The starting design is an antibody Fv directed at a site-specific integrase from Actinomycetes, possibly one domain of it.

Target sequence: MHDKRDEAVQVLIEEFLTSRATRKPSPHTQAAYRRDLVAVAALAAELATPPLPLDALSIEALSPRLMRAAFARFAADRAAASVGRAWSTWNGFFSFLVAEQVVAGNPMPAVGRPRAPLPVPKPLRGEDTPERL

Starting design: VH: DVQLQESGPSLVKPSQTLSLTCSVTGDTRRVRLLSWIRKFPGNRLEYMGFVFYSGSTFYNPSLKSRISITRDTSKNQYYLDLNSVTTEDTATYYCANRLLEYWGQGTLVTVSA VL: DIVLTQSPATLSVTPGNSVSLSCRASQSVDNVLHWYQQKSHESPRLLIKYATYRVSGIPSRFSGSGSGTDFTLSINSVETEDFGMYFCQQSYDLPFTFGGGTKLEIK

Modelled complex:
């Protein structure tokens, strides 16, 4: 029974980023992970009942229902590819928390992975190929 | 609520391996990531490395692969090995949790011939 | 490595007065900067985490501010128990690093 601890989400985000930093990612990659984690966490805090400041958001509060609501809000004005990357980052975060026995399970499957649109074929130039497909 | 305590020799000869143990008691769930830190004479602090509960580690490159951090979760013990020590390794050694919120009392290790 | 430069190295103050301690990072650490107090013969004690969040049990006369590269620890109305060493520490990027410390002493 390891989910009784009222651990702050901000602390756990930094522990996850520390774990990822051992793979020596670029500073831009780490900044992107932090940005996606913090942005969705901030929305979860606003959508909590009652609403919380981000620094009061505990990991216990991040139910599948709250994560679905936070991701729905996050997706409202963002491209599907950006939402997909955030989903993957959050899925990695919860997988880390399961491996470190902070939480019993990962709620992200219940959120649903947004589908990235198919790539649009690159337009062909006359000097490169004879005709567009 | 959680206590950390370092143990090991206080005197080590140059070229030997410095081996320390950190014992964790109380609410051991507050120690998911165990860090080793040392304080040199003159109040300079150096972060040496960590081990996660899962066994994943990080070592400060400044220690040139001389360092090994391991753990035995069944005993709630964490270990520091520092190989090929010199007098420059004389310091007070601490174990602490990830946020360095809970610290052991520290143990002075002198490296002297 | 991210270098943290603390100033001044020594700060002499009469109890009751207020002081500010500076920590500057060689590159941005966002808000991932923490402040510690260490008194003689004691282990370090975490005061402020994430630049501004006072740890439970720390007196309200301690406060932190800043983000990015410039950070300040403020002590309003210094008490005699506050004398000792103060360190900043970043955990934004590996390896984690500490500042050189500021000694707070009685004037």
């Amino acid at each position: 029974m390891h989910d009784k601890r009222d651990e702050a989400v901000q602390v756990l985000i930094e522990e996850f980023l520390t774990s990822r930093a051992t793979r020596k990612p670029s500073p831009h990659t780490q900044a992107a992970y932090r940005r996606d984690l913090v942005a969705v966490a901030a929305l979860a805090a606003e959508l909590a009942t009652p609403p919380l400041p981000l620094d009061a958001l505990s990991i216990e509060a991040l139910s599948p229902r709250l994560m679905r609501a936070a991701f729905a809000r996050f997706a409202a004005d963002r491209a599907a590819a950006s939402v997909g990357r955030a989903w993957s980052t959050w899925n990695g975060f919860f997988s880390f928390l399961v491996a470190e026995q902070v939480v019993a399970g990962n709620p992200m499957p219940a959120v649903g992975r947004p589908r990235a649109p198919l790539p649009v074929p690159k337009p062909l130039r006359g000097e490169d190929t004879p005709e567009r497909l | 609520d959680v206590q950390l305590q370092e143990s090991g020799p206080s005197l080590v000869k140059p070229s030997q391996t410095l081996s320390l143990t950190c014992s964790v008691t109380g609410d051991t769930r507050r120690v998911r990531l165990l860090s080793w830190i040392r304080k040199f004479p003159g109040n300079r602090l150096e972060y040496m490395g960590f081990v996660f509960y899962s066994g994943s580690t990080f070592y400060n490159p400044s220690l040139k692969s001389r360092i090994s951090i391991t753990r035995d979760t069944s005993k709630n013990q964490y270990y520091l090995d520092l190989n090929s020590v010199t007098t420059e390794d004389t310091a007070t050694y601490y174990c602490a949790n990830r946020l360095l919120e809970y610290w052991g009392q520290g143990t002075l290790v002198t490296v002297s011939a | 490595d991210i270098v943290l430069t603390q100033s001044p190295a020594t700060l002499s103050v009469t109890p009751g007065n207020s002081v500010s301690l500076s920590c500057r990072a060689s590159q941005s650490v966002d808000n991932v900067l923490h402040w510690y107090q260490q008194k003689s013969h004691e282990s370090p004690r975490l005061l402020i985490k994430y630049a501004t969040y006072r740890v439970s049990g720390i007196p309200s006369r301690f406060s932190g501010s800043g983000s990015g590269t410039d950070f300040t620890l403020s002590i309003n109305s210094v008490e005699t128990e506050d004398f000792g060493m103060y360190f900043c520490q970043q955990s934004y990027d590996l390896p984690f690093t500490f500042g050189g410390g500021t000694k707070l002493e009685i004037k």

Numbering runs sequentially along each chain. The Fv sits on a mostly helical surface. Heavy-chain F52 rests against target S19, F96 and E100, while heavy-chain R32 forms salt bridges with target E7 and E15. Light-chain Y50 covers target V11 and E14, and heavy-chain F50 lies on target T18 and T22. All structures and binding outcomes here are computed, with no experiment behind them. Each design is compared with its parent, the best design so far.

## Design 1

Would light-chain Y50R+L94I lose grip on the target?

Yes, its predicted grip loosens. In the parent, light-chain Y50 covers target V11 and E14, and light-chain L94 meets target A21 and T22. The variant cannot be placed reliably, and neither replacement can be blamed alone.

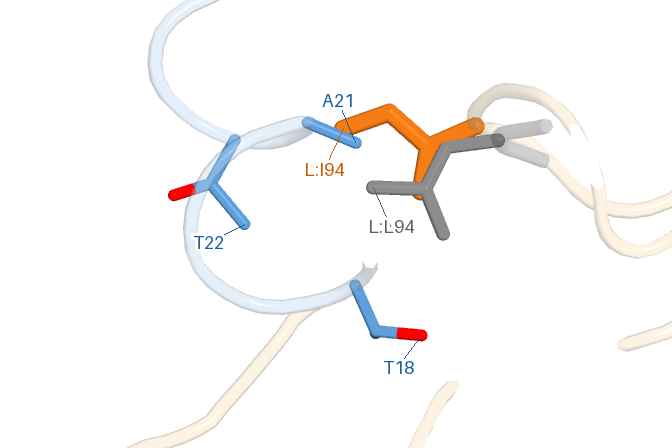
Light-chain L94I beside target T18, A21 and T22, with the old side chain gray, the new one orange and target residues blue. Only one of the repeated predictions is pictured each time, with dashes for its possible hydrogen bonds; some don't hold up in repeat predictions, and the text doesn't count them.

## Design 2

Is heavy-chain F52E+L99Y with light-chain V32I+Y92S harmful or helpful?

Very harmful, the prediction suggests, and no dependable structure emerges. One suspect is heavy-chain F52E, which trades a well-packed ring for a negative charge near target E100. The other replacements could disturb contacts with target V11, E14 and R34.

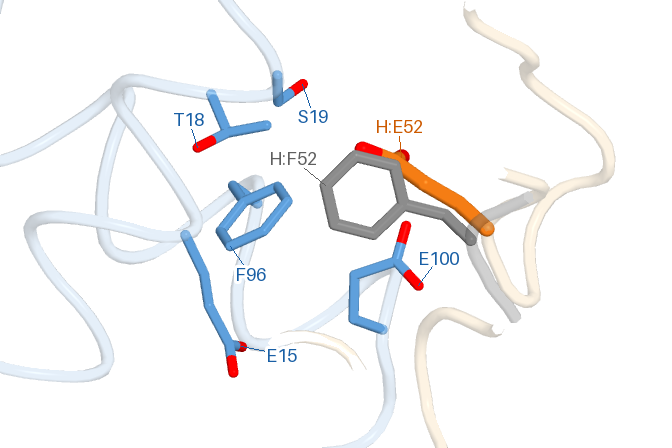
Heavy-chain F52E, overlaid on the parent's pose, among target E15, T18, S19, F96 and E100.

## Design 3

Does heavy-chain F52H with light-chain Y50R sacrifice binding strength?

Yes, much predicted strength is sacrificed. Two rings that lie against the target give way to more polar side chains. Lost packing is a plausible cause, though the variant's placement is uncertain.

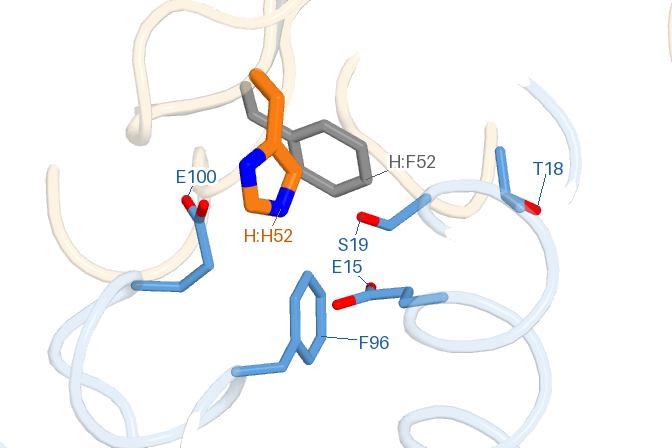
Heavy-chain F52H, overlaid on the parent's pose, near target S19, F96 and E100.

## Design 4

For binding, is heavy-chain Y53L an upgrade or a downgrade?

Neither; it is a predicted sideways move, and the parent stays. Leucine loses tyrosine's hydrogen bond to target Q101 but touches target E100 and Q101, with a backbone hydrogen bond to the former. The ring appears dispensable.

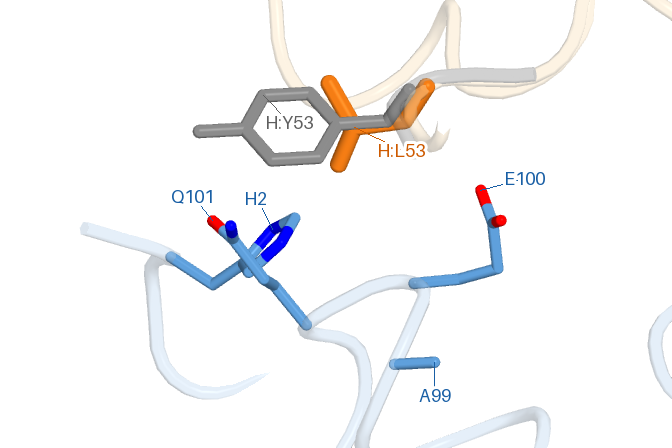
Heavy-chain Y53L near target A99, E100 and Q101.

## Design 5

Does light-chain K49Y reduce binding?

No, it increases predicted binding and is carried forward. The framework lysine has no lasting target contact, whereas tyrosine lies against target R5. An aromatic face probably suits arginine better than another positive charge does. Heavy-chain R32 also shifts a salt bridge from target E7 to D6.

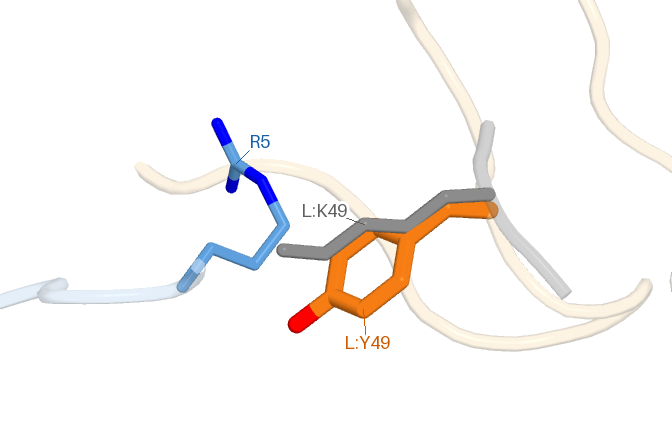
Light-chain K49Y beside target R5.

## Design 6

Suppose I order heavy-chain F50R with light-chain Y49L: should it bind better or worse than the parent?

Worse; predicted binding drops. The arginine hydrogen-bonds to target T18 but gives up the ring's packing against target T18 and T22. The leucine still meets target R5, while heavy-chain R32 lets go of target D6. Either lost ring could matter.

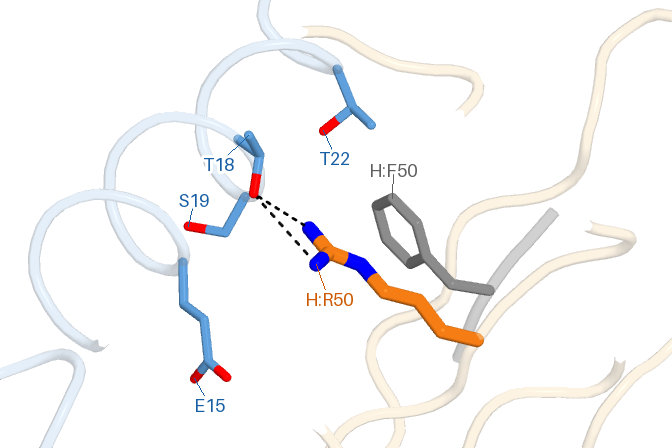
Heavy-chain F50R near target E15, T18, S19 and T22.

## Design 7

If heavy-chain Y53L+R98N with light-chain V32I+D93E were made, would it lose grip?

No, its modelled grip tightens, and it becomes the parent. Heavy-chain L53 stays against target E100 and Q101, light-chain I32 stays against target E14, and light-chain E93 makes no persistent contact. Heavy-chain N98 only grazes the target, surrendering arginine's salt bridge to target E15. Light-chain Y50 newly reaches target Q10, but the contacts do not clearly explain the gain.

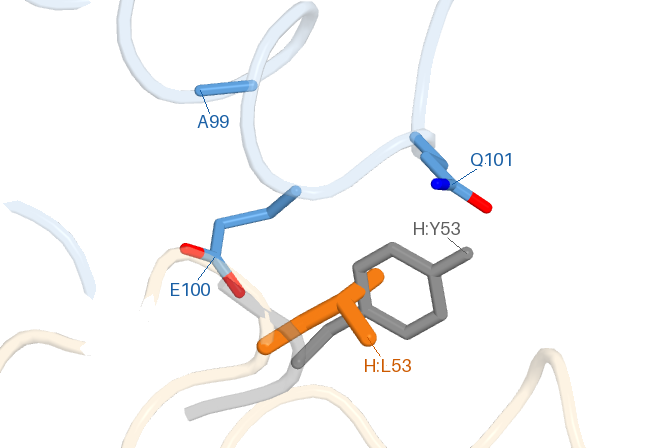
Heavy-chain Y53L beside target A99, E100 and Q101.

## Design 8

Is heavy-chain R32H+F52N+E101W with light-chain V55W harmful or helpful?

Strongly harmful, by prediction. Heavy-chain H32 has a hydrogen bond to target E15 in place of a salt bridge. Heavy-chain N52 exchanges broad packing for a hydrogen bond to target S19, and heavy-chain W101 forfeits a salt bridge to target R5. Both tryptophans find contacts, apparently without making up the losses.

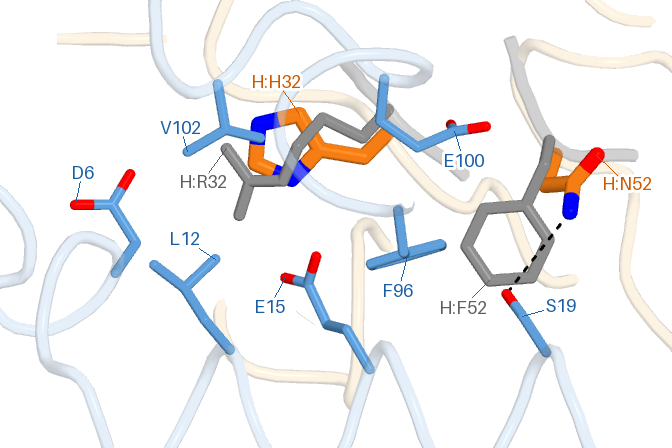
Heavy-chain R32H+F52N among target D6, E15, S19, F96, E100 and V102.

## Design 9

Does light-chain Y50R alone sacrifice binding strength?

Yes, predicted strength falls sharply. Tyrosine spans target Q10, V11 and E14, while the arginine variant has no trustworthy placement. Arginine might seem a natural partner for target E14, but its length or charge may fit poorly on a surface that also carries target R5.

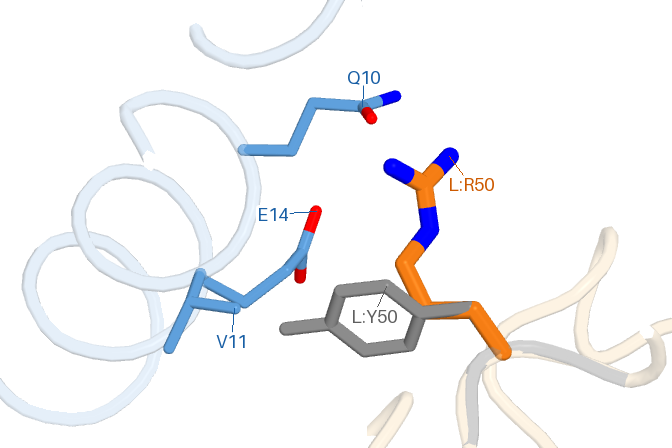
Light-chain Y50R, overlaid on the parent's pose, near target Q10, V11 and E14.

## Design 10

Is light-chain Y49T an upgrade or a downgrade?

Neither; computed binding is similar, so the parent stays. Threonine loses touch with target R5, and heavy-chain E101 loses its salt bridge there. Light-chain Y53 moves onto that arginine, which may compensate.

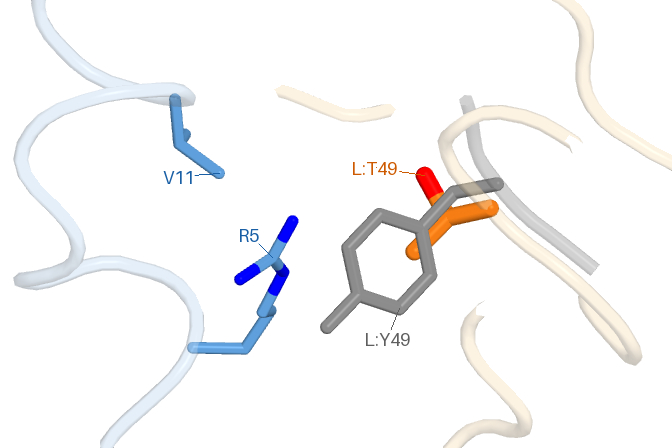
Light-chain Y49T near target R5 and V11.

## Design 11

Does heavy-chain L53K+F58Y with light-chain D30G+Y49K reduce binding?

Yes, it greatly reduces predicted binding and leaves the pose unresolved. Lysines replace side chains resting against target E100, Q101 and R5; the other two positions have only glancing contacts. Repulsion between light-chain K49 and target R5 could contribute, but the starting design accommodates that lysine.

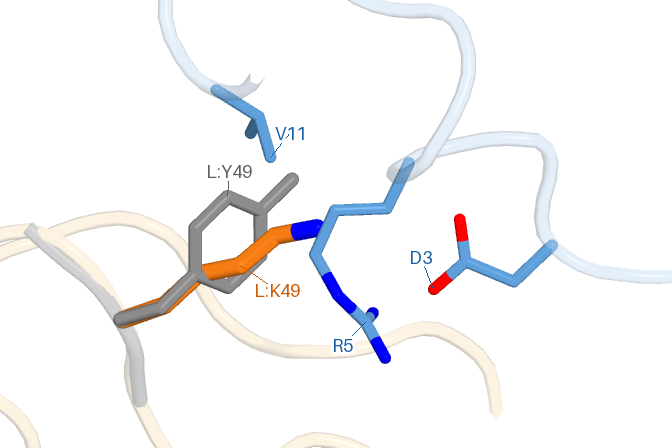
Light-chain Y49K, overlaid on the parent's pose, near target D3, R5 and V11.

## Design 12

If I order light-chain Y50E, should I expect better or worse binding than the parent's?

Better; predicted binding improves, making this the parent. Glutamate gives up packing against target V11 and E14 but hydrogen-bonds to target Q10, while heavy-chain L99 takes up contact with target E14. These gains seem to outweigh placing glutamate near that like charge.

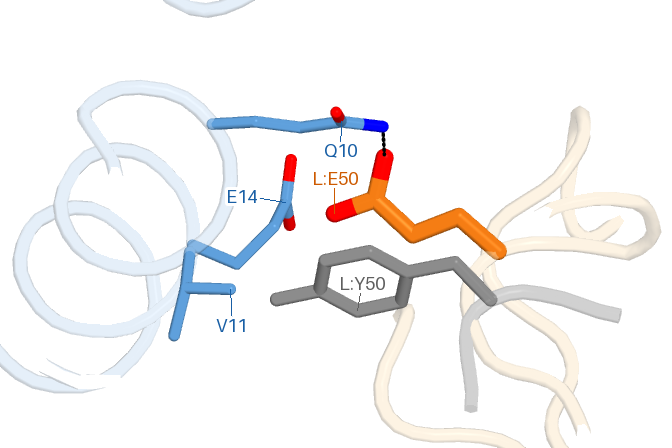
Light-chain Y50E beside target Q10, V11 and E14.

## Design 13

Would heavy-chain R32H+L53R with light-chain Y49W+L94T lose grip?

No, its expected grip is about the same, and the parent stays. Light-chain W49 spreads across target R5, Q10 and V11, and heavy-chain R53 adds hydrogen bonds to the target backbone. These may offset heavy-chain H32 losing the salt bridge to target E15 and light-chain T94 losing target T22.

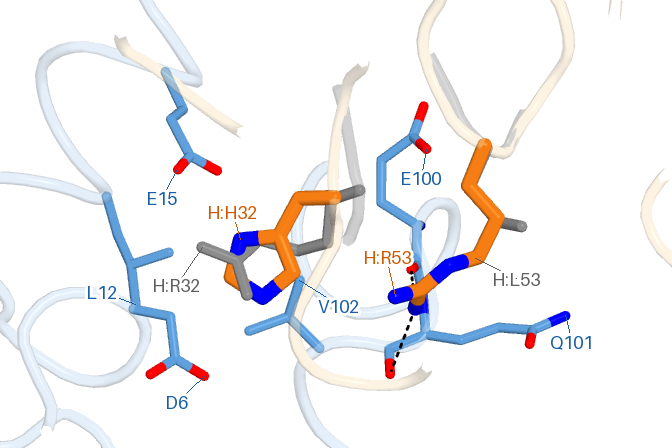
Heavy-chain R32H+L53R among target D6, E15, E100, Q101 and V102.

## Design 14

Is heavy-chain R30K+L99Y with light-chain E50N+F96H harmful or helpful?

Harmful, as modelled. Heavy-chain K30 keeps the salt bridge to target D6, and heavy-chain Y99 reaches target R5, V11 and E14. The likelier costs are light-chain N50 dropping the hydrogen bond to target Q10 and light-chain H96 merely brushing target T18, where phenylalanine sits snugly.

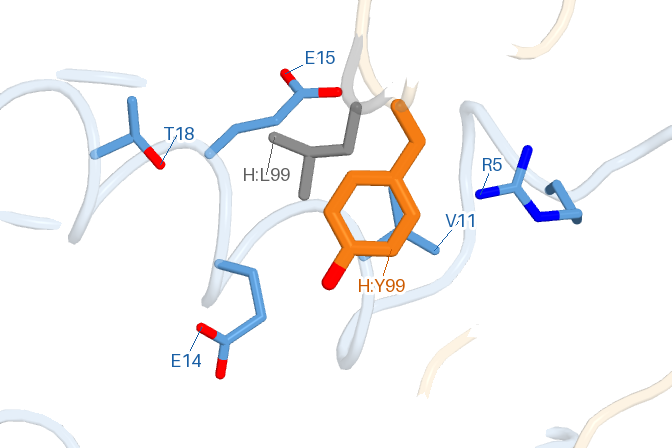
Heavy-chain L99Y near target R5, V11, E14 and E15.

## Design 15

Does heavy-chain S56I sacrifice binding strength?

No, predicted strength is preserved, and the parent stays. Isoleucine reaches target T22, where serine makes no stable contact, but this added packing brings no clear benefit here.

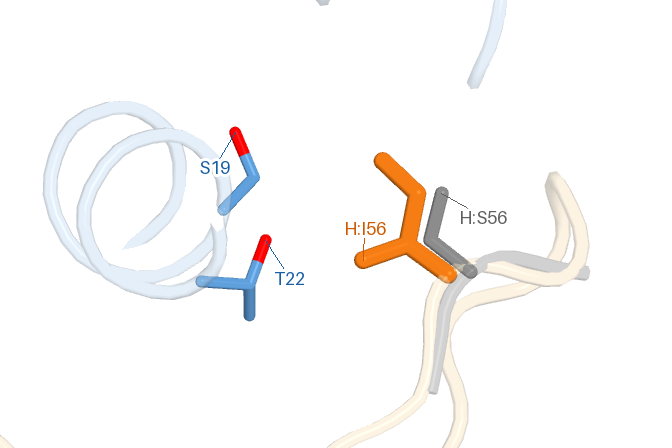
Heavy-chain S56I beside target S19 and T22.

## Design 16

Is heavy-chain S56I with light-chain E50Y an upgrade or a downgrade?

A predicted upgrade, and both replacements are kept. Isoleucine meets target T22. The restored tyrosine gives up the hydrogen bond to target Q10, covers target V11 and E14, and removes a like-charge pairing. Light-chain Y53 also gains a hydrogen bond to target D55. Since the isoleucine alone is neutral and glutamate beats tyrosine in design 12, the effects seem to depend on context, for reasons the contacts leave unclear.

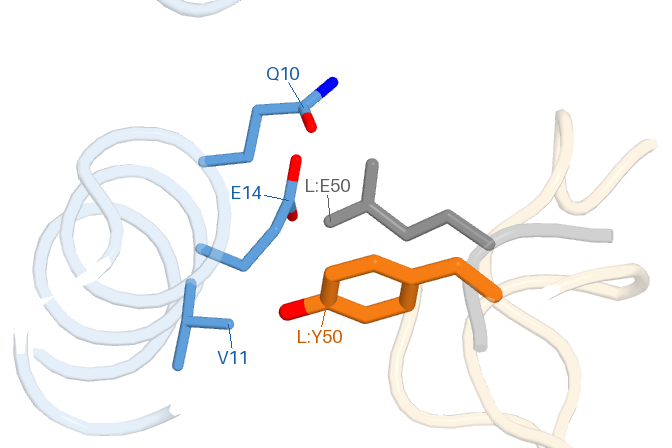
Light-chain E50Y beside target Q10, V11 and E14.

## The resulting design

Design 16 is the best overall, with far better predicted binding than the start. It carries heavy-chain Y53L+S56I+R98N and light-chain V32I+K49Y+D93E.

Final design: VH: DVQLQESGPSLVKPSQTLSLTCSVTGDTRRVRLLSWIRKFPGNRLEYMGFVFLSGITFYNPSLKSRISITRDTSKNQYYLDLNSVTTEDTATYYCANNLLEYWGQGTLVTVSA VL: DIVLTQSPATLSVTPGNSVSLSCRASQSVDNILHWYQQKSHESPRLLIYYATYRVSGIPSRFSGSGSGTDFTLSINSVETEDFGMYFCQQSYELPFTFGGGTKLEIK

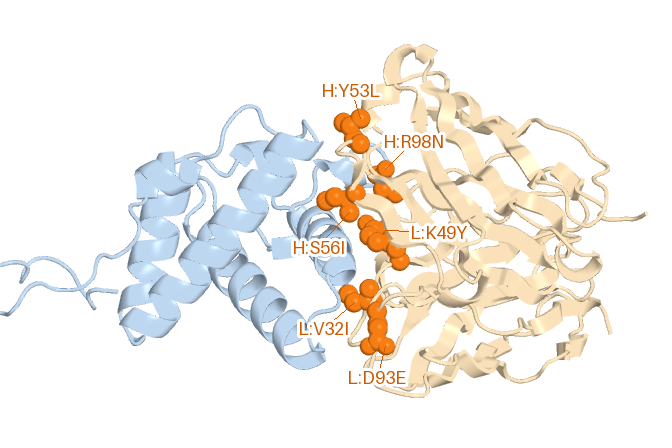
The whole final complex, target pale blue and binder pale orange, with side chains that differ from the start as orange spheres.

## What the target wants

The predictions favor aromatic rings at heavy-chain 50 and 52 and light-chain 96, around target T18 and its neighbors. They also favor heavy-chain R30 and R32 facing target D6 and E15, and heavy-chain E101 facing target R5. Support for these positions comes from contacts and combined replacements.

Single replacements speak more directly. Light-chain 49 prefers tyrosine to lysine beside target R5 and tolerates threonine. Light-chain 50 accepts tyrosine or glutamate, with tyrosine favored alongside heavy-chain I56. Heavy-chain 53 accepts leucine as readily as tyrosine.

The predictions argue against arginine at light-chain 50, lysine at light-chain 49, and exchanging the central phenylalanines for polar or charged side chains.